A minibinder against a serine/threonine-protein phosphatase from olive

The binder covers a stretch of strands and loops on a serine/threonine-protein phosphatase from Olea europaea subsp. europaea, along with one face of a neighboring helix. This surface offers backbone groups for strand pairing, a patch of leucines and isoleucines, and several charged side chains.

Target sequence: MDSAALDYVINHLLEVKEKPGKQVQLSESEIKQLCLQSKEIFLQQTNLLELEAPIKICGDIHGQYSDLLRLFEYGGLPPKSNYLFLGDYVDRGKQNLETICLLLAYKIKYPENFFLLRGNHECASLL

Starting binder, 79 residues: MLRLLRAVLVREKPDGTYLHLDTLVDTDDDGNERIFEVLIRRLPPEPVDIINLVGEKIITYTFIYDPETGRFTVTRTVN

In the starting design, binder strand 3 pairs with the target backbone from Asn47 to Leu51, and strand 4 pairs with it from Ile55 to Gly59. Salt bridges join binder Arg41 to target Glu52 and binder Asp49 to target Lys56. Binder Leu53 and Ile58 reach the target helix that carries Asp67, Arg70, Leu71 and Tyr74.

All structures and outcomes here are computed predictions, not laboratory measurements. Each candidate is made from the working design, the best so far, and compared with it.

The first candidate has leucine in place of Asp26 and glutamine in place of Glu46, and its predicted binding is weaker. On strand 2, Leu26 touches target Leu86 where the aspartate lay against target Arg118. Gln46, in a loop, keeps the glutamate's contacts with target Ala53 and Pro54. Contacts also shift elsewhere, and this candidate alone cannot separate the two edits.

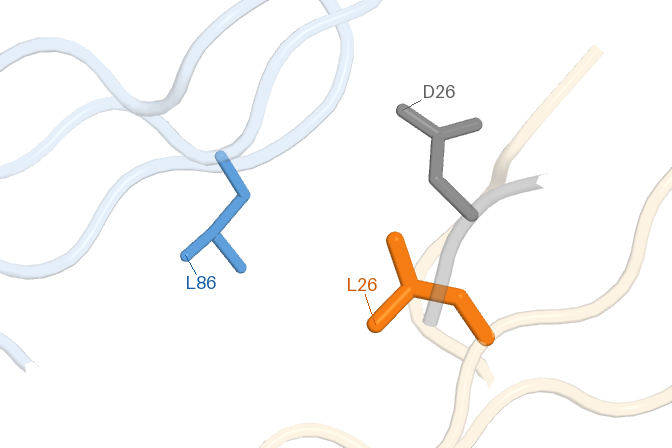
Leucine in place of Asp26 near target Leu86, with the old binder laid onto the new pose, the old side chain gray, the new one orange and the target's residues blue. Here and below, any dashes link polar atoms that lie close in one sampled model; the text counts only contacts that most of the models share.

Leucine in place of Asp26, on its own, is disfavored by the calculation. The contact with target Arg118 disappears and the leucine finds no lasting partner. This edit is therefore enough to cause a loss without Gln46, perhaps because the surroundings suit a polar side chain better than a hydrocarbon.

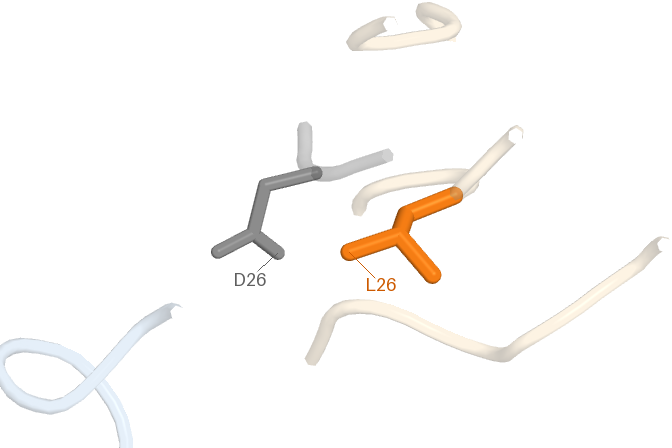
Leucine in place of Asp26, with the old binder laid onto the new pose and no target residue near enough to draw.

With aspartate in place of both Glu46 and Glu56, predicted affinity is about the same, and the working design stays. Both loop residues become shorter but keep their charge. Asp46 still rests against target Ala53 and Pro54, and Asp56 still bonds to target Arg70 through its backbone, an interaction that should depend little on side-chain length.

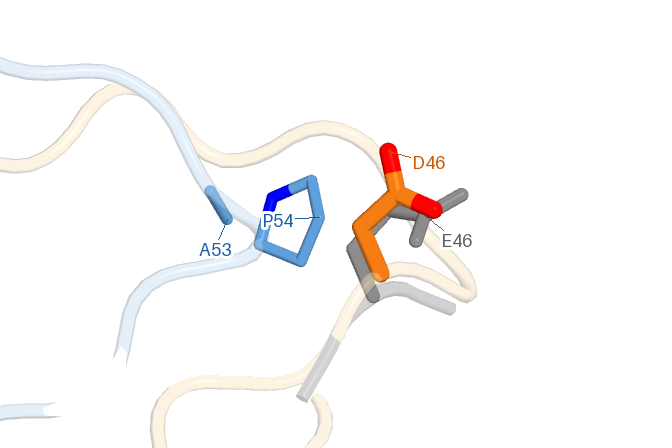
Aspartate in place of Glu46, beside target Ala53 and Pro54.

Tyrosine in place of Asp28 leaves predicted binding essentially unchanged and is not carried forward. Neither side chain at this strand 2 position makes steady contact with the target, which probably explains why swapping a small acid for a large aromatic ring matters so little.

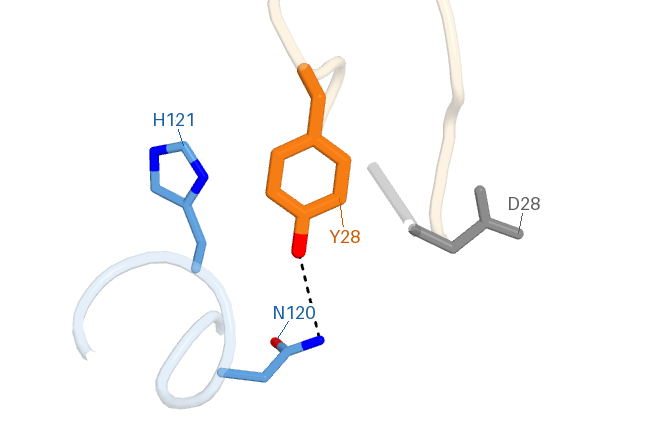
Tyrosine in place of Asp28, with target Asn120 and His121 and the old binder laid onto the new pose.

Alanine in place of Asp26 brings a predicted loss. Alanine does not reach target Arg118, and binder Phe36 comes away from target Asn47. Since a small nonpolar residue fares poorly here just as leucine does, the likelier cause is removal of the carboxylate rather than crowding.

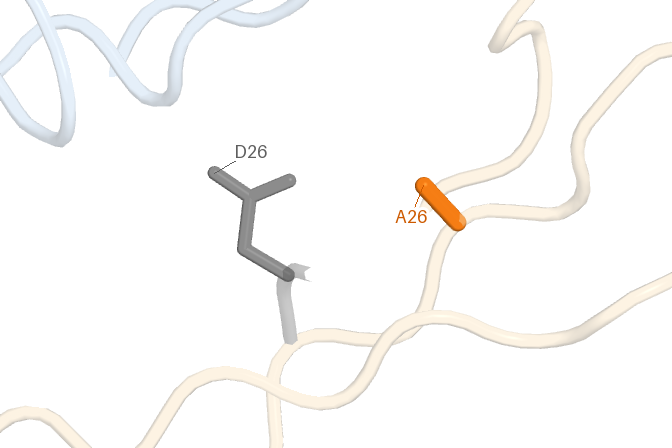
Alanine in place of Asp26, with the old binder laid onto the new pose and no target residue near enough to draw.

Aspartate in place of Pro47 is strongly disfavored by the calculation. At the start of strand 4, the proline stacks against target Pro54 while its backbone bonds to target Ile55. Aspartate keeps the bond but loses the packing. It also replaces a rigid ring with a charge beside a nonpolar surface, which may add to the cost.

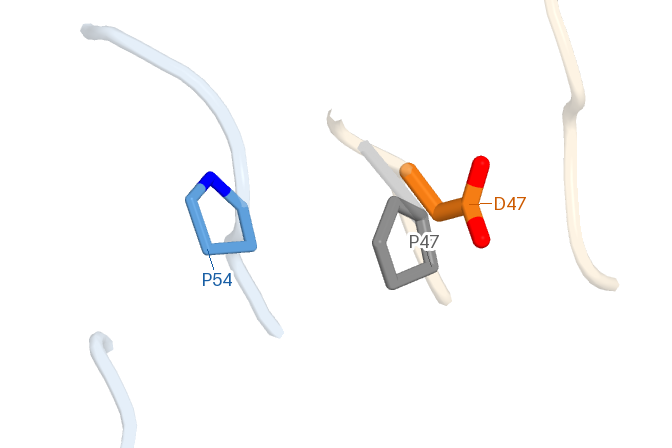
Aspartate in place of Pro47, beside target Pro54.

For methionine in place of Val48 with tryptophan in place of Ile58, predicted affinity is much lower. In the working design, Val48 on strand 4 touches target Ile55, and Ile58 on strand 5 fits against target Arg70, Leu71 and Tyr74. The candidate cannot be placed reliably on the target. Both edits trade a compact, strand-favoring side chain for a larger one, and either could spoil the fit.

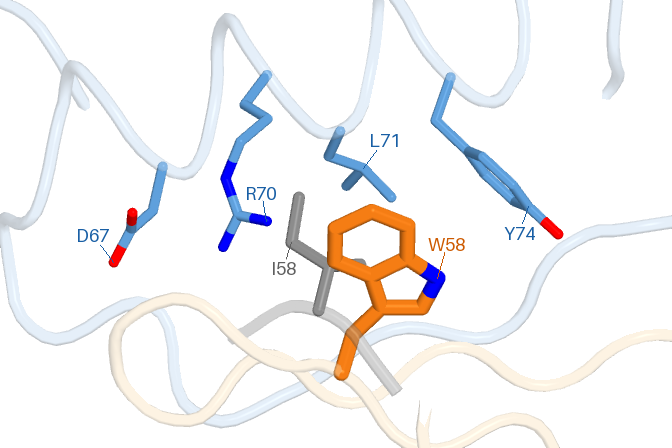
Tryptophan in place of Ile58, with target Asp67, Arg70, Leu71 and Tyr74.

Valine in place of Pro47 with phenylalanine in place of Val48 gives a large predicted loss. The original pair holds the start of strand 4 against target Pro54 and Ile55, whereas the edited binder has no dependable docking position. Losing the proline ring or adding aromatic bulk could be responsible, but the effects are not separated.

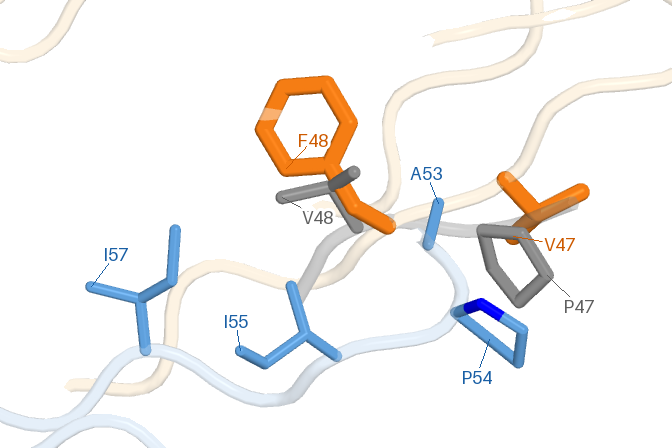
Valine in place of Pro47 and phenylalanine in place of Val48, with target Ala53, Pro54, Ile55 and Ile57.

The next candidate carries threonine in place of Phe36 and asparagine in place of Asp49, and is computed to be highly unfavorable. The first edit removes the strand 3 ring that lies on target Asn47. The second removes the strand 4 charge that pairs with target Lys56. The resulting complex is too uncertain to show new contacts, so neither edit can be singled out.

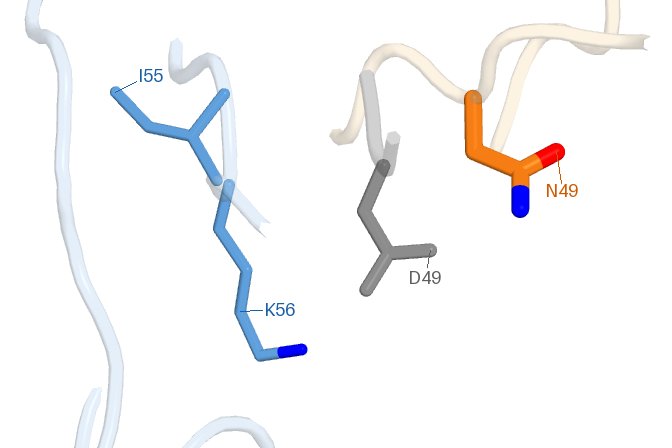
Asparagine in place of Asp49, beside target Ile55 and Lys56.

With phenylalanine in place of Leu39 and histidine in place of Leu53, predicted binding is much weaker. Leu39 on strand 3 ordinarily touches target Leu48 and Glu50, while Leu53 on strand 4 sits among target Ile61, Gln64 and Asp67. No trustworthy arrangement emerges with rings at both positions, so contacts cannot show which is at fault.

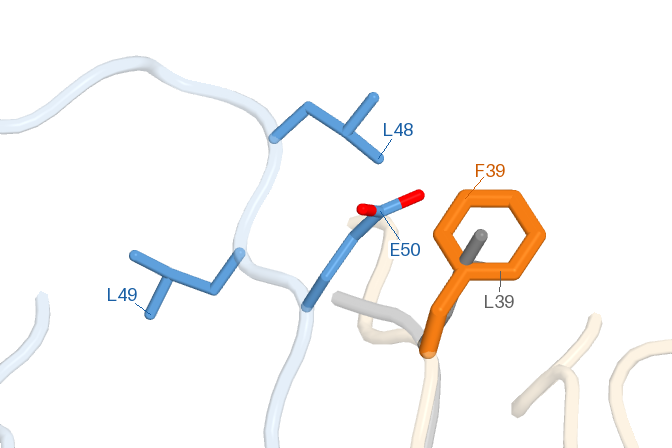
Phenylalanine in place of Leu39, with target Leu48, Leu49 and Glu50.

Valine in place of Glu37 with glutamine in place of Ile58 is computed to be unfavorable. Val37 preserves the strand 3 backbone bonds to target Asn47 and Leu49 and adds contact with target Leu48. Gln58 still touches target Leu71 but loses Arg70 and Tyr74. Thinner packing on the helix is a plausible cause, though the edits come together and the end of strand 4 also loosens.

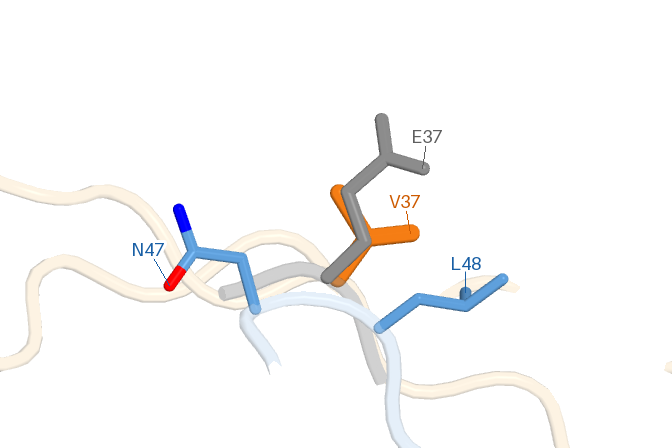
Valine in place of Glu37, beside target Asn47 and Leu48.

Combining tyrosine in place of Asp28 with glycine in place of Ile58 makes predicted affinity much lower. The binder no longer settles into a credible position. Because Tyr28 alone is neutral, suspicion falls on the glycine, which has no side chain to cover target Arg70, Leu71 and Tyr74 and may also destabilize strand 5.

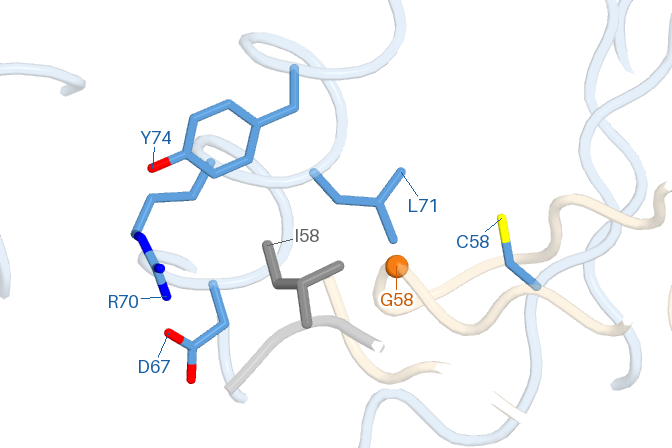
Glycine in place of Ile58, laid onto the earlier design's pose, with target Cys58, Asp67, Arg70, Leu71 and Tyr74.

Leucine in place of Pro47 weakens predicted binding. Like aspartate, it keeps the backbone bond to target Ile55 and loses contact with target Pro54, though the penalty is smaller. Nonpolar character alone seems insufficient here. A preference for proline's shape and rigidity would fit both results, as well as the candidate containing Val47.

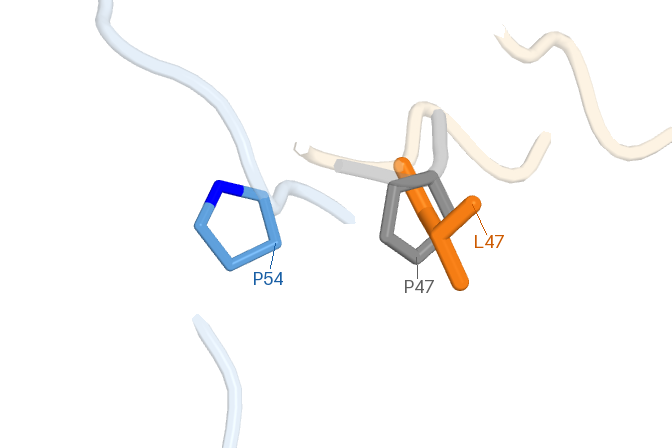
Leucine in place of Pro47, beside target Pro54.

Lysine in place of Leu53 is disfavored by the calculation. The lysine forms a salt bridge with target Asp67, but it also approaches the positive charge of target Arg70 and gives up packing against target Ile61 and Gln64. Nearby, binder Ile58 loses target Leu71. The new ion pair apparently does not repay the repulsion and lost packing.

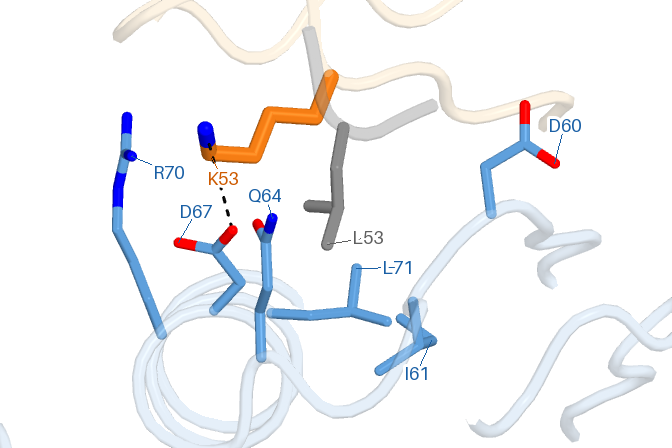
Lysine in place of Leu53, with target Asp60, Ile61, Gln64, Asp67, Arg70 and Leu71.

Phenylalanine in place of Leu39, alone, is computed to be about neutral and is not kept. The backbone bonds to target Leu49 and Leu51 survive, as does contact with target Leu48. Target Glu50 loses its contact with this position but gains a salt bridge to binder Lys13. This tolerance suggests that the earlier large loss came from His53, alone or in combination.

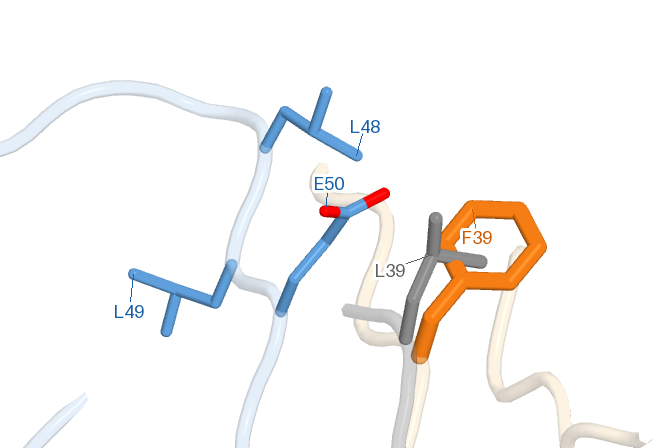
Phenylalanine in place of Leu39, beside target Leu48, Leu49 and Glu50.

Arginine in place of Glu37 with proline in place of Val38 produces a large predicted loss. In the working design, Glu37 pairs with the target backbone and Val38 nestles against target Leu49, Leu84 and Leu117. The candidate has no reliable bound structure. Proline lacks a backbone amide hydrogen and may disrupt the middle of strand 3, although the charge reversal could also contribute.

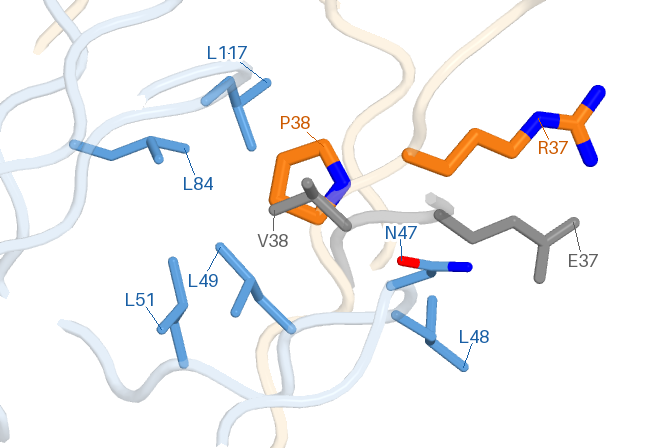
Proline in place of Val38 and arginine in place of Glu37, with target Asn47, Leu48, Leu49, Leu51, Leu84 and Leu117.

With glutamate in place of Arg34 and arginine in place of Lys57, predicted binding is stronger, and both edits enter the working design. On strand 3, Arg34 had hydrogen bonds to target Asn47 and the backbone of target Gln45. Glu34 instead forms a salt bridge with target Arg118, and binder Phe36 gains contact with target Leu117 and Arg118. On strand 5, Arg57 only grazes target Arg70, where the lysine had no steady partner. The salt bridge is the more persuasive explanation, but neither edit is tested alone.

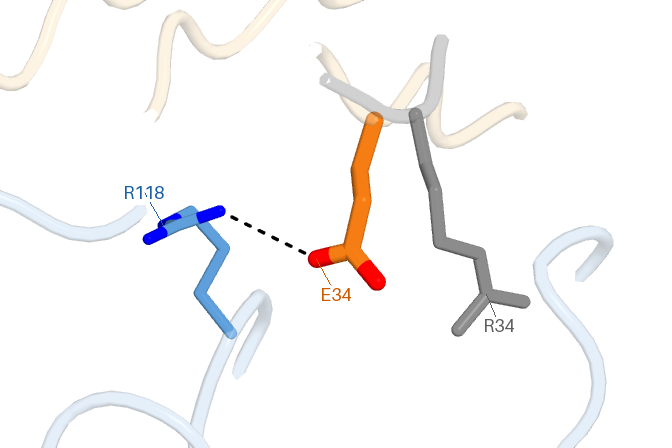
Glutamate in place of Arg34, with target Arg118 and the old binder laid onto the new pose.

Phenylalanine in place of His20 is strongly favored by the calculation and joins Glu34 and Arg57 in the working design. Neither residue at this strand 2 position has steady contact with the target, so direct contacts do not explain the gain. Elsewhere, binder Leu2 now lies against target Ile57, Cys58 and Gly59. Binder Phe36 leaves target Asn47, and binder Glu37 loses its backbone bonds to target Asn47 and Leu49. The more hydrophobic ring may alter the binder's own packing and thus how it sits.

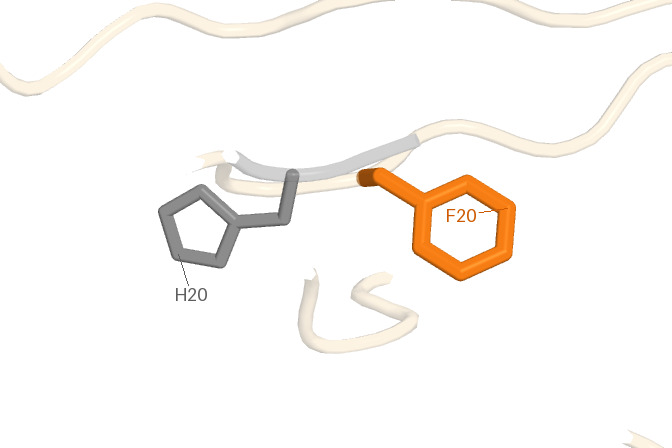
Phenylalanine in place of His20, with the old binder laid onto the new pose and no target residue near enough to draw.

Isoleucine in place of Asp26 makes predicted affinity much lower, and the working design stays. The aspartate now lies near target Asp60 and Asp88, so exchanging it for a residue that touches target Leu117 and Arg118 looks helpful locally. However, binder Leu2 loses target Ile57, Cys58 and Gly59, while strand 3 returns to target Asn47. The edit appears to undo much of the repositioning that came with Phe20.

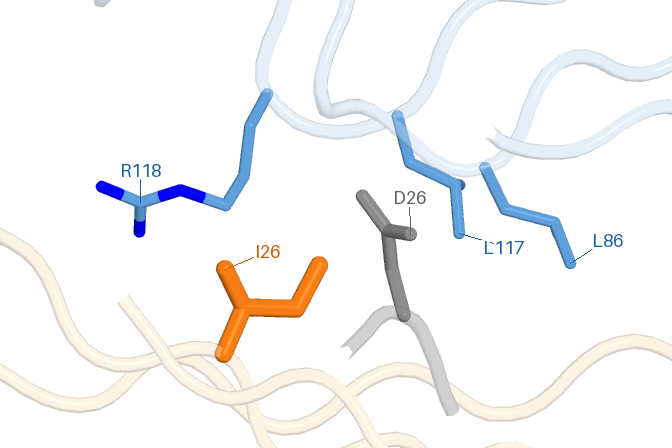
Isoleucine in place of Asp26, with target Leu86, Leu117 and Arg118 and the old binder laid onto the new pose.

The best design overall has phenylalanine in place of His20, glutamate in place of Arg34 and arginine in place of Lys57. Its predicted binding is much stronger than that of the starting design, and its interface is modelled with confidence.

Final binder: MLRLLRAVLVREKPDGTYLFLDTLVDTDDDGNEEIFEVLIRRLPPEPVDIINLVGERIITYTFIYDPETGRFTVTRTVN

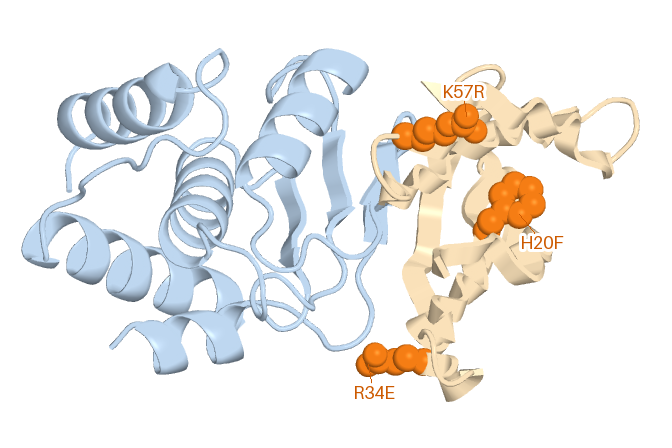
The whole final complex, with the target pale blue, the binder pale orange and the side chains that differ from the start shown as orange spheres.

The predictions favor a binder that pairs strand 3 with the backbone of target Leu49, Leu51 and Ala53, and strand 4 with that of target Ile55, Ile57 and Gly59. They favor proline at binder position 47 against target Pro54, and branched aliphatic side chains on the helix: Leu53 against target Asp67 and Leu71, and Ile58 against target Arg70 and Tyr74. In the best design, binder Leu2, Leu24, Phe36, Val48 and Ile50 cover the nonpolar patch around target Ile57, Leu86 and Leu117, though none is tested by a single edit.

That design also has salt bridges from binder Glu34 to target Arg118, binder Arg41 to target Glu52, and binder Asp49 to target Lys56. The predictions favor phenylalanine at binder position 20 despite its lack of steady target contact, and aspartate at 26 despite the acids nearby. Tyrosine at 28, phenylalanine at 39 and aspartates at 46 and 56 are tolerated in the starting design without a predicted gain.

The calculations argue against nonpolar replacements for binder Asp26, replacing Pro47, lysine at 53, and probably histidine at 53 or glycine at 58. On the weaker evidence of paired edits, they also discourage tryptophan or glutamine at 58, added bulk at 48, loss of the charge at 49, and proline within strand 3.